# Fitting a nanobody to ribosomal protein uL24

A glycine has no side chain, so it can offer a binder a bare stretch of backbone to lean on. One such glycine sat in the site explored here, on large ribosomal subunit protein uL24, between a short loop and a lysine. The binder was a nanobody (VHH). None of these designs was made or tested, and all structures and binding effects are computed predictions.

Target sequence: MSKLHIKKGDIVFVNAGEDKGKTGRVLQVLVKDNRAIVEGINVVSKHTKPNAKNPQGGIEKKEAPIHLSNLNVVDPKSGKATRIGRKLNEKGALVRYSKKSGEEIK

Starting nanobody: QVQLVESGGGSVQAGGSLRLSCAASGSTSRLNYMGWYRQAPGKQRELVAAIFASGVIDYADFVKGRFTISRDNAKNTVYLQMNSLKPEDTAVYYCKAILVLNGDPDNPIDYWGQGTQVTVSS

A model of the two together, with the target as the first chain:
Amino acid sequence: MSKLHIKKGDIVFVNAGEDKGKTGRVLQVLVKDNRAIVEGINVVSKHTKPNAKNPQGGIEKKEAPIHLSNLNVVDPKSGKATRIGRKLNEKGALVRYSKKSGEEIK
Amino acid sequence: QVQLVESGGGSVQAGGSLRLSCAASGSTSRLNYMGWYRQAPGKQRELVAAIFASGVIDYADFVKGRFTISRDNAKNTVYLQMNSLKPEDTAVYYCKAILVLNGDPDNPIDYWGQGTQVTVSS
């Protein structure tokens, strides 16, 4: 449950698997699958037929989805991975905060 | 152990430029993060700019395009190019690095430089 609020644009730390210890920016969140595409993380080789973006086709390296449970949000103010919580702000909106610092994470 | 040495601080007039450098030495191959922080008298230390090992860069909102962080991996050095300086930028600027042992996000080690003074006069 603590990973459900990872957003596109977040900096995340990989906490398990072959990419453990790496960081990257979230490019896309796949909410239905509880997965994300993270720049430079879980890169696989994929055979691609010719298309508009790659007219020659061939083997491309692409980020494959990684499960949100393998990711921690990085608090950009501290540079450290943190657990995130949620709280109501003064306008009654649910916002994210760092459990380590108590500060809001946008 | 990691040691951080800052340089490039000094005094300039408003509108001027300075380039800060932070050279890292020691066991630097696994640094996950290097960043610049500043602390003005009577204020809390605040992030200015950071660069992650992945190459992701983050800037504080007050930077507004005036500062640029960059990295020379061969020298294990990060730079902060500071342009269009304002008196409000006067502070001690600190370099920070983070080492994450064994890729464990629950076990980070912080390293700080000694700080370098930046003074911007009107």
């Amino acid at each position: 449950m603590s990973k459900l609020h990872i957003k596109k644009g977040d900096i995340v730390f990989v906490n398990a698997g072959e990419d453990k210890g790496k960081t990257g920016r979230v490019l896309q969140v796949l909410v239905k699958d509880n997965r994300a595409i993270v720049e430079g993380i879980n890169v696989v080789s994929k055979h691609t037929k010719p298309n508009a973006k790659n007219p020659q086709g061939g083997i491309e390296k692409k980020e494959a989805p990684i499960h949100l449970s393998n990711l921690n949000v990085v608090d950009p103010k501290s540079g450290k991975a943190t657990r995130i919580g949620r709280k109501l702000n003064e306008k009654g909106a649910l916002v994210r905060y760092s459990k380590k610092s108590g500060e809001e994470i946008k | 152990q990691v040691q951080l040495v800052e340089s490039g601080g000094g005094s300039v007039q408003a509108g001027g430029s300075l380039r800060l450098s932070c050279a890292a030495s020691g066991s630097t191959s696994r640094l996950n993060y290097m960043g610049w922080y500043r602390q003005a008298p009577g204020k809390q230390r605040e992030l200015v700019a950071a660069i992650f090992a992945s190459g992701v860069i983050d800037y504080a909102d007050f930077v507004k395009g005036r500062f640029t962080i960059s990295r020379d991996n061969a020298k294990n050095t990060v730079y902060l190019q500071m342009n269009s300086l304002k008196p409000e930028d006067t502070a001690v600027y600190y370099c920070k690095a983070i080492l994450v042992l064994n890729g464990d996000p629950d076990n980070p080690i912080d390293y700080w430089g000694q700080g370098t003074q930046v003074t911007v006069s009107s």

Residues are numbered sequentially along each chain, with no antibody numbering scheme. A script chose the mutations, and each variant was compared with the parent sequence, meaning the best design up to that point.

## 1. Gly103→Pro

Gly103, in the nanobody's CDR3 loop, brushed the target's Phe13, Val14, Lys20 and Gly21. The predicted effect of proline on binding was unfavorable, and the parent sequence stayed. The variant could not be placed reliably on the target. Proline restricts the backbone far more than glycine, so it may have denied the loop a shape it needed.

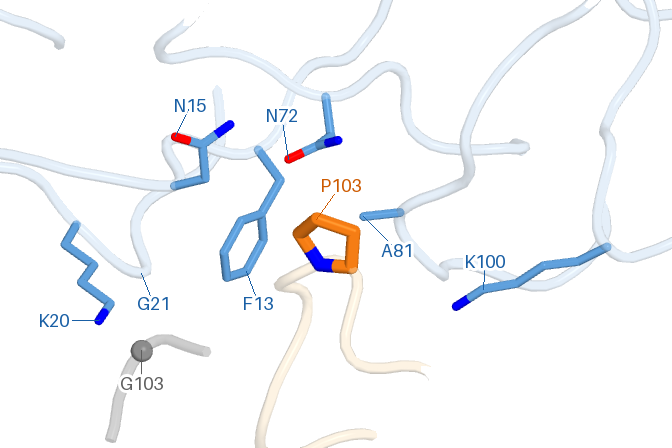
Gly103→Pro laid onto the parent's pose, with the old residue gray, the new one orange and target residues, including Phe13, Lys20 and Gly21, blue. The close-ups each come from a single predicted structure, whose polar contacts are dashed; some don't hold up in repeat predictions, and the text doesn't count them.

## 2. Tyr33→Asp

Tyr33 in CDR1 lay against the target's Gly79. Going by the prediction, aspartate probably left the nanobody binding much less tightly, and it was dropped. No dependable bound structure emerged. A short, charged side chain is likely a poor substitute for a broad ring covering exposed backbone.

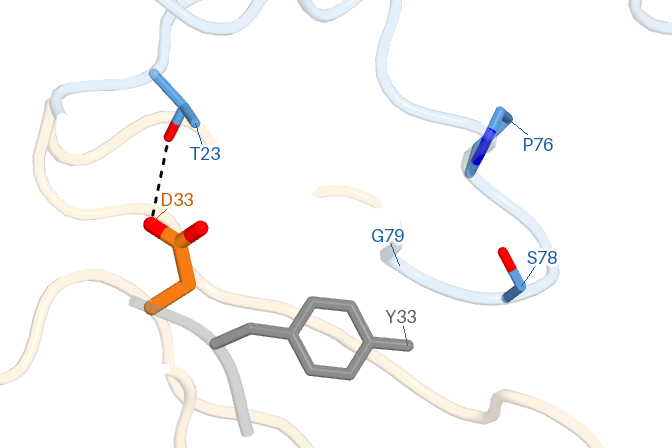
Tyr33→Asp beside target residues Pro76, Ser78 and Gly79.

## 3. Asn32→Asp

Asn32 in CDR1 made a hydrogen bond to the backbone of the target's Gly21. The aspartate mutant looked like an improvement in predicted binding and became the parent sequence.

Asp32 only grazed target Gly21. Elsewhere, the nanobody's Phe52 lost its contact with target Gly79, and Pro105 its contact with target Asn15. These losses do not explain the gain, although added negative charge might suit such a lysine-rich target.

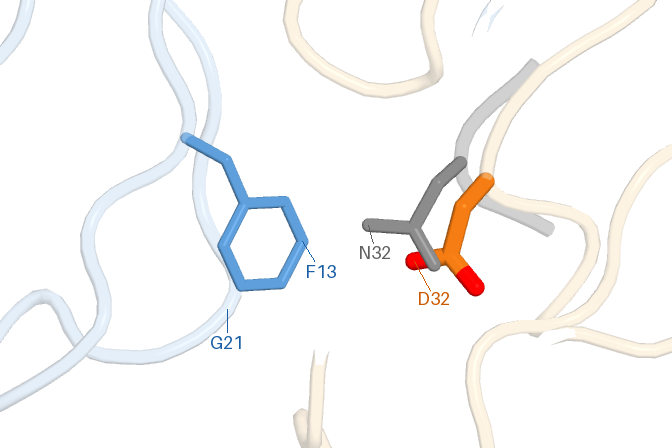
Asn32→Asp with target residues Phe13 and Gly21.

## 4. Tyr33→Trp and Asn102→Met

Tyr33 covered the target's Gly79, while Asn102 in CDR3 just reached the target's Lys20. The pair's computed effect on binding was strongly unfavorable, and neither mutation was kept. The variant had no trustworthy placement. Tryptophan may have been too bulky for the space over the glycine, but the methionine could also have contributed.

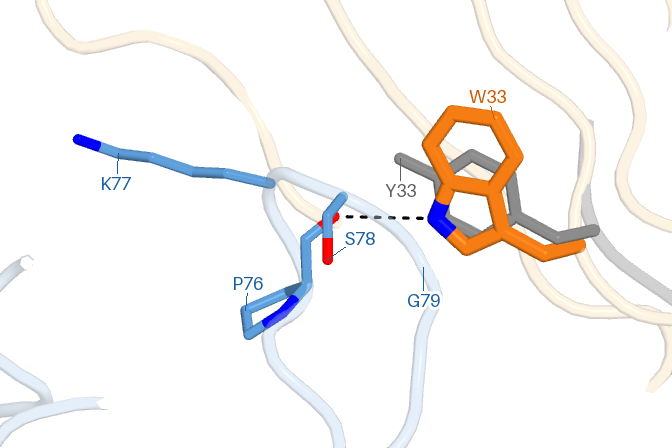
Tyr33→Trp against target residues Pro76, Lys77, Ser78 and Gly79.

## 5. Val100→Ile

Val100 in CDR3 rested on the target's Phe13. Isoleucine probably loosened binding, according to the prediction, so valine stayed. Ile100 still met the same ring and found no new partner. The contacts leave the decline unexplained, though the spot may have had little room for an extra carbon.

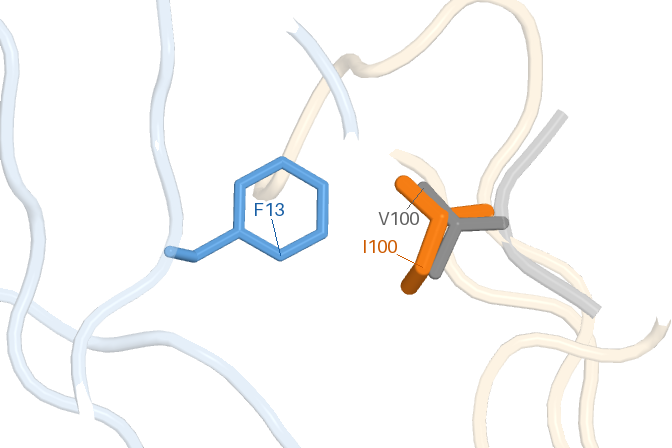
Val100→Ile next to the target's Phe13.

## 6. Tyr33→Asp and Asp106→Tyr

Tyr33 sat on the target's Gly79, and Asp106 in CDR3 lightly touched the target's Lys100. As modelled, the double mutant looked like a big step backward, and it was discarded. Its position on the target was uncertain. Tyr33→Asp had already done comparable damage alone, so this variant said little about tyrosine at 106.

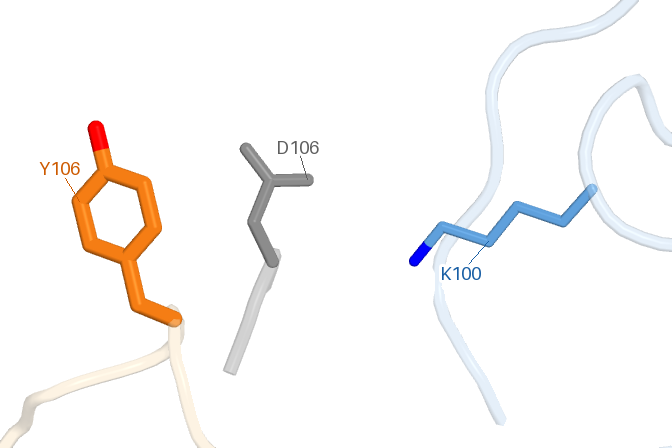
Asp106→Tyr near the target's Lys100, with the variant laid onto the parent's pose.

## 7. Leu31→Phe

Leu31 in CDR1 had no consistent contact with the target. The predicted effect of phenylalanine was about nil, and the parent sequence kept leucine. Phe31 found no steady partner either, which is presumably why exchanging one hydrophobic side chain for another mattered so little.

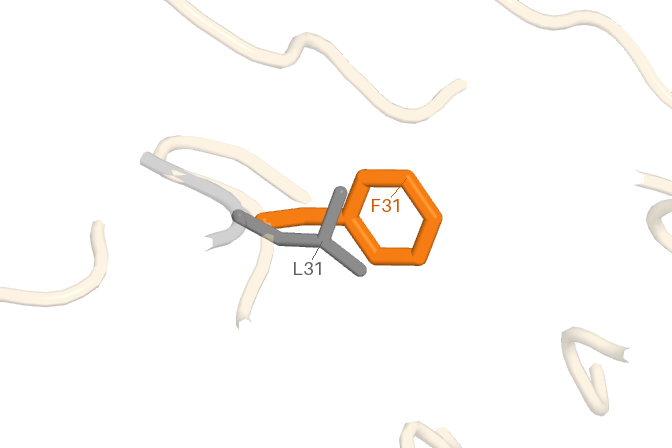
Leu31→Phe, with no target residue near enough to be drawn.

## 8. Pro105→Ser

Pro105 in CDR3 leaned on the target's Phe13. Serine was predicted to leave the nanobody binding less tightly and was not carried forward. Ser105 kept the contact, but its polar hydroxyl may have been a poorer neighbor for the aromatic ring than proline's carbons were.

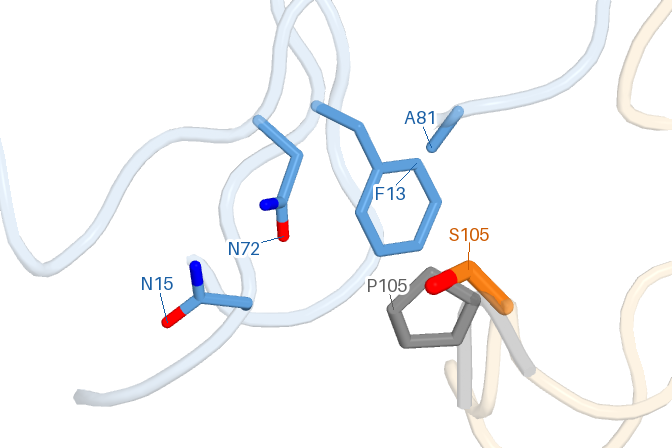
Pro105→Ser among target residues Phe13, Asn15, Asn72 and Ala81.

## 9. Ser54→Val

Ser54 in CDR2 hydrogen-bonded to both the backbone and the side chain of the target's Thr23. Honestly, the valine mutant looked like a step backward in the prediction, and serine stayed.

Val54 merely skimmed target Ile11, Thr23 and Gly24. Its neighbors suffered too: Val56 came off target Gly24, Ile57 lost its backbone hydrogen bond to target Arg25, and Asp58 left target Ile11. A new hydrogen bond from Asp32 to target Thr23 and a contact between Tyr33 and target Ser78 did not compensate. The serine hydroxyl likely helped hold this stretch of CDR2 against the target's strand.

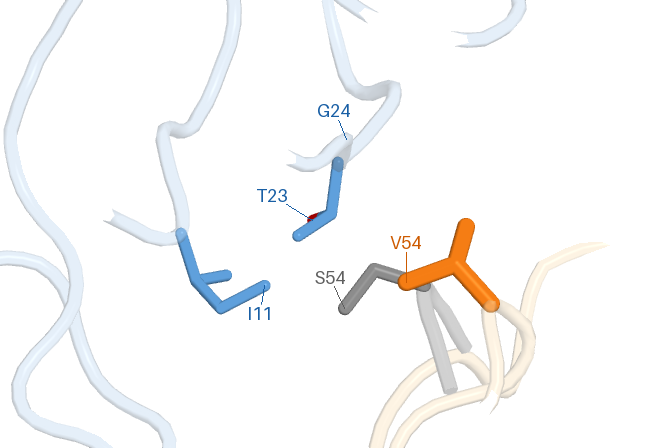
Ser54→Val with target residues Ile11, Thr23 and Gly24, the old binder laid onto the new pose.

## 10. Pro105→Tyr

Pro105 was still nestled against the target's Phe13. The computed effect of tyrosine was strongly unfavorable, and the parent sequence stood. With no reliable complex to inspect, the simplest guess is that a large ring could not fit where compact proline had.

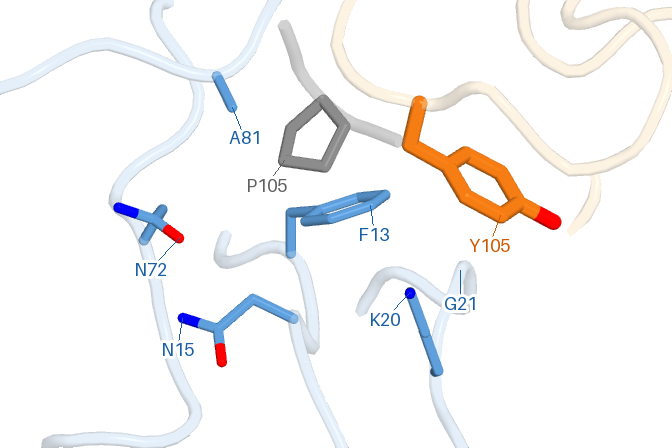
Pro105→Tyr with target residues including Phe13, Asn15 and Lys20.

## 11. Asp110→Arg

Asp110 in CDR3 formed a salt bridge with the target's Lys80. Arginine probably left binding far weaker, by the prediction, and was rejected. No convincing bound arrangement was found. Reversing the charge would both remove the attraction and bring a positive group toward the lysine, a plausible cause of the loss.

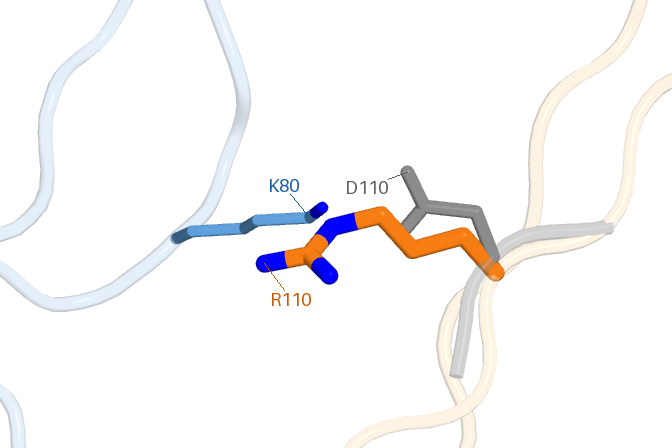
Asp110→Arg by the target's Lys80, with the variant laid onto the parent's pose.

## 12. Asp110→Asn

Here Asp110, the salt-bridge partner of target Lys80, became a neutral residue of nearly the same shape. The mutant looked like a major setback for predicted binding, so aspartate remained. This variant also lacked a dependable placement. Since size had hardly changed, the negative charge itself seemed to be what mattered.

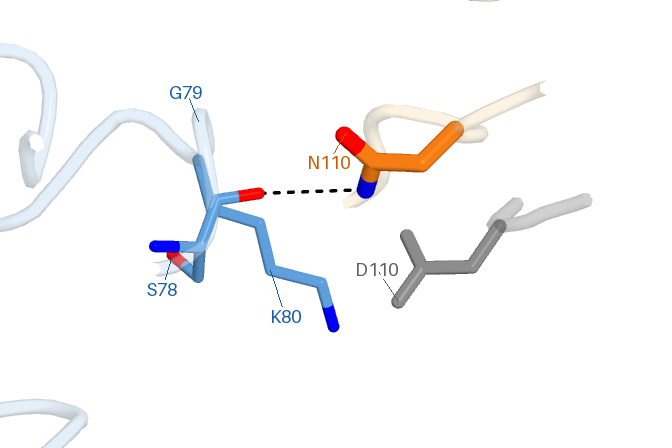
Asp110→Asn with target residues Ser78, Gly79 and Lys80.

## 13. Tyr33→Thr and Ile98→Asp

Tyr33 and CDR3's Ile98 both pressed on the target's Gly79, and Ile98 also lay against target Lys80. The pair's modelled effect on binding was strongly unfavorable, and both mutations were dropped. The binding geometry was left unresolved. Shrinking the ring and adding a charge probably spoiled the nonpolar cover over the glycine, though the two effects could not be separated.

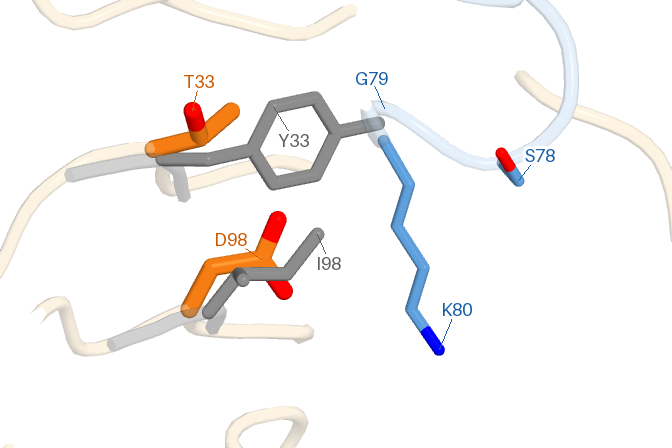
Tyr33→Thr and Ile98→Asp laid onto the parent's pose, near target residues Ser78, Gly79 and Lys80.

## 14. Phe52→Tyr

Phe52 in CDR2 sat on a patch formed by the target's Ile11, Thr23 and Val74. Tyrosine was predicted to leave the nanobody binding more tightly, and it joined Asp32 in the parent sequence. Tyr52 held those contacts and also reached target Gly79. The hydroxyl apparently extended the side chain without disturbing the ring's fit.

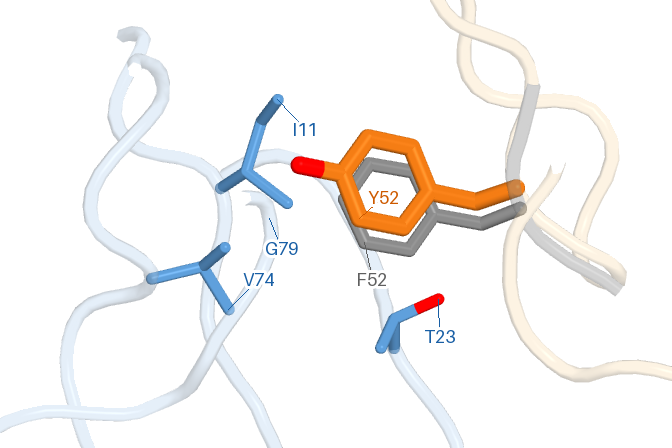
Phe52→Tyr among target residues Ile11, Thr23, Val74 and Gly79.

## 15. Pro105→Ala and Pro108→Asn

In CDR3, Pro105 rested on the target's Phe13 and Pro108 on the target's Lys80. The double mutant looked like an improvement in computed binding, and both mutations entered the parent sequence.

Ala105 stayed against target Phe13, Asn108 hydrogen-bonded to target Lys80, and the unchanged Asp106 gained a salt bridge to target Lys100. Removing the prolines may have let the loop settle toward both lysines, while alanine, unlike serine or tyrosine, kept position 105 small and nonpolar. Neither mutation was tried alone, so the credit belongs to the pair.

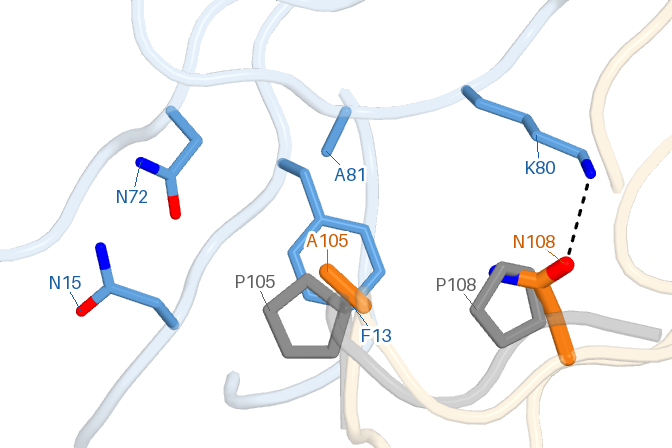
Pro105→Ala and Pro108→Asn with target residues including Phe13 and Lys80.

## 16. Tyr52→Trp

In the updated parent sequence, Tyr52 contacted the target's Ile11, Val74 and Gly79. The predicted effect of tryptophan was roughly neutral, so tyrosine stayed.

Trp52 kept those partners and added target Thr23 and Pro76. The nanobody's Leu47 met target Lys77 and its Asp58 formed a salt bridge with target Arg25, but Ser54 lost a hydrogen bond to target Thr23. The gains and the loss may have cancelled out.

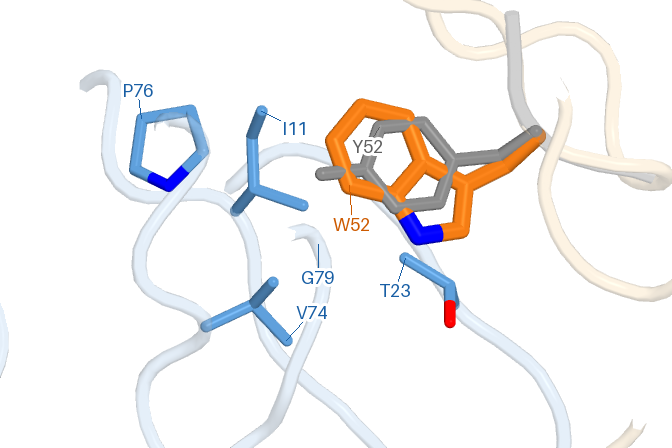
Tyr52→Trp among target residues Ile11, Thr23, Val74, Pro76 and Gly79.

## 17. Asp110→Gln

Asp110 still paired with the target's Lys80, which it now shared with Asn108. Glutamine probably left the nanobody binding far less tightly, as computed, and was not kept. The variant could not be positioned with any certainty. As with asparagine, a neutral amide seemed unable to stand in for the charge.

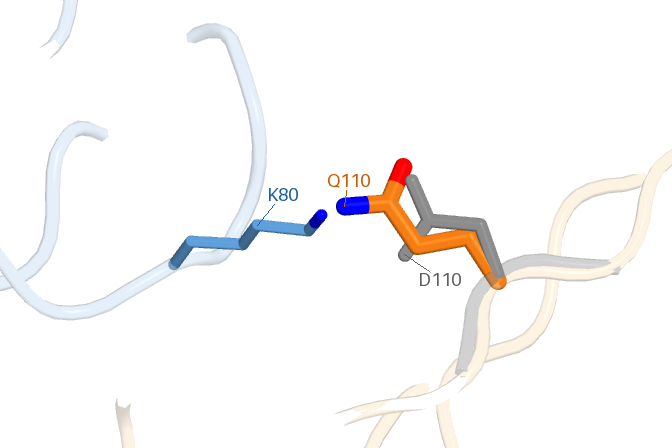
Asp110→Gln beside the target's Lys80.

## 18. Tyr33→His

Tyr33 continued to lie over the target's Gly79. Honestly, the histidine mutant looked like a large step backward in the prediction, and the parent sequence was retained. His33 still touched the glycine, but Tyr52 no longer did. That modest change hardly explains so large a drop, though a smaller, more polar ring may have covered the backbone less well.

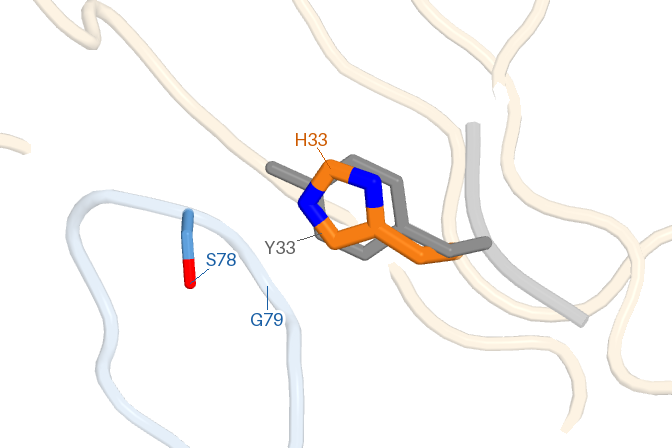
Tyr33→His with target residues Ser78 and Gly79.

## What uL24 wants from a binder

The best design was variant 15, which carried Asn32→Asp, Phe52→Tyr, Pro105→Ala and Pro108→Asn. Its predicted binding was far better than the starting nanobody's, with moderate confidence in the modelled interface.

Final nanobody: QVQLVESGGGSVQAGGSLRLSCAASGSTSRLDYMGWYRQAPGKQRELVAAIYASGVIDYADFVKGRFTISRDNAKNTVYLQMNSLKPEDTAVYYCKAILVLNGDADNNIDYWGQGTQVTVSS

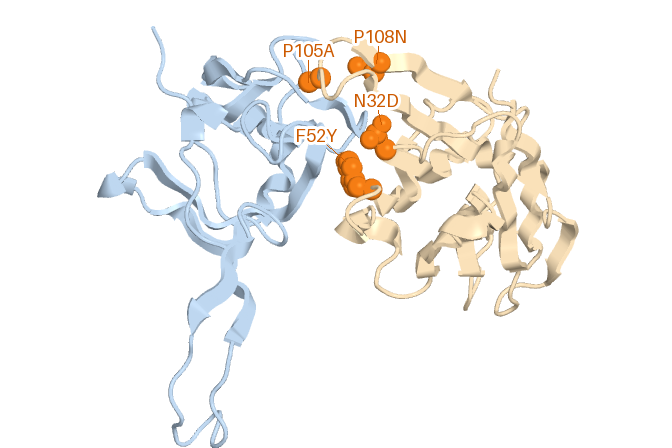
The final complex, with the target pale blue, the nanobody pale orange and side chains that differ from the start as orange spheres.

Around the target's Gly79, the predictions favor tyrosine at nanobody position 33, with Ile98 alongside. Position 52 suits a large aromatic spanning target Ile11, Val74 and Gly79, where tyrosine beat phenylalanine and tryptophan added no clear benefit. At target Lys80, they favor a negative charge at 110, since every neutral or positive replacement tried was far worse.

Against target Phe13, they favor compact nonpolar residues: valine at 100, and proline or alanine at 105, the alanine paired with a hydrogen-bonding Asn108. At target Thr23, they favor Ser54's small side chain and hydroxyl. Asp32 was preferred for unclear reasons. The nanobody's Tyr37 and Lys96 hydrogen-bonded to the backbone of target Lys77 and Ser78, respectively, but were never varied.

The predictions argue against replacing Tyr33, removing the charge at 110 or the hydroxyl at 54, adding bulk at 100 or 105, and stiffening Gly103 into a proline.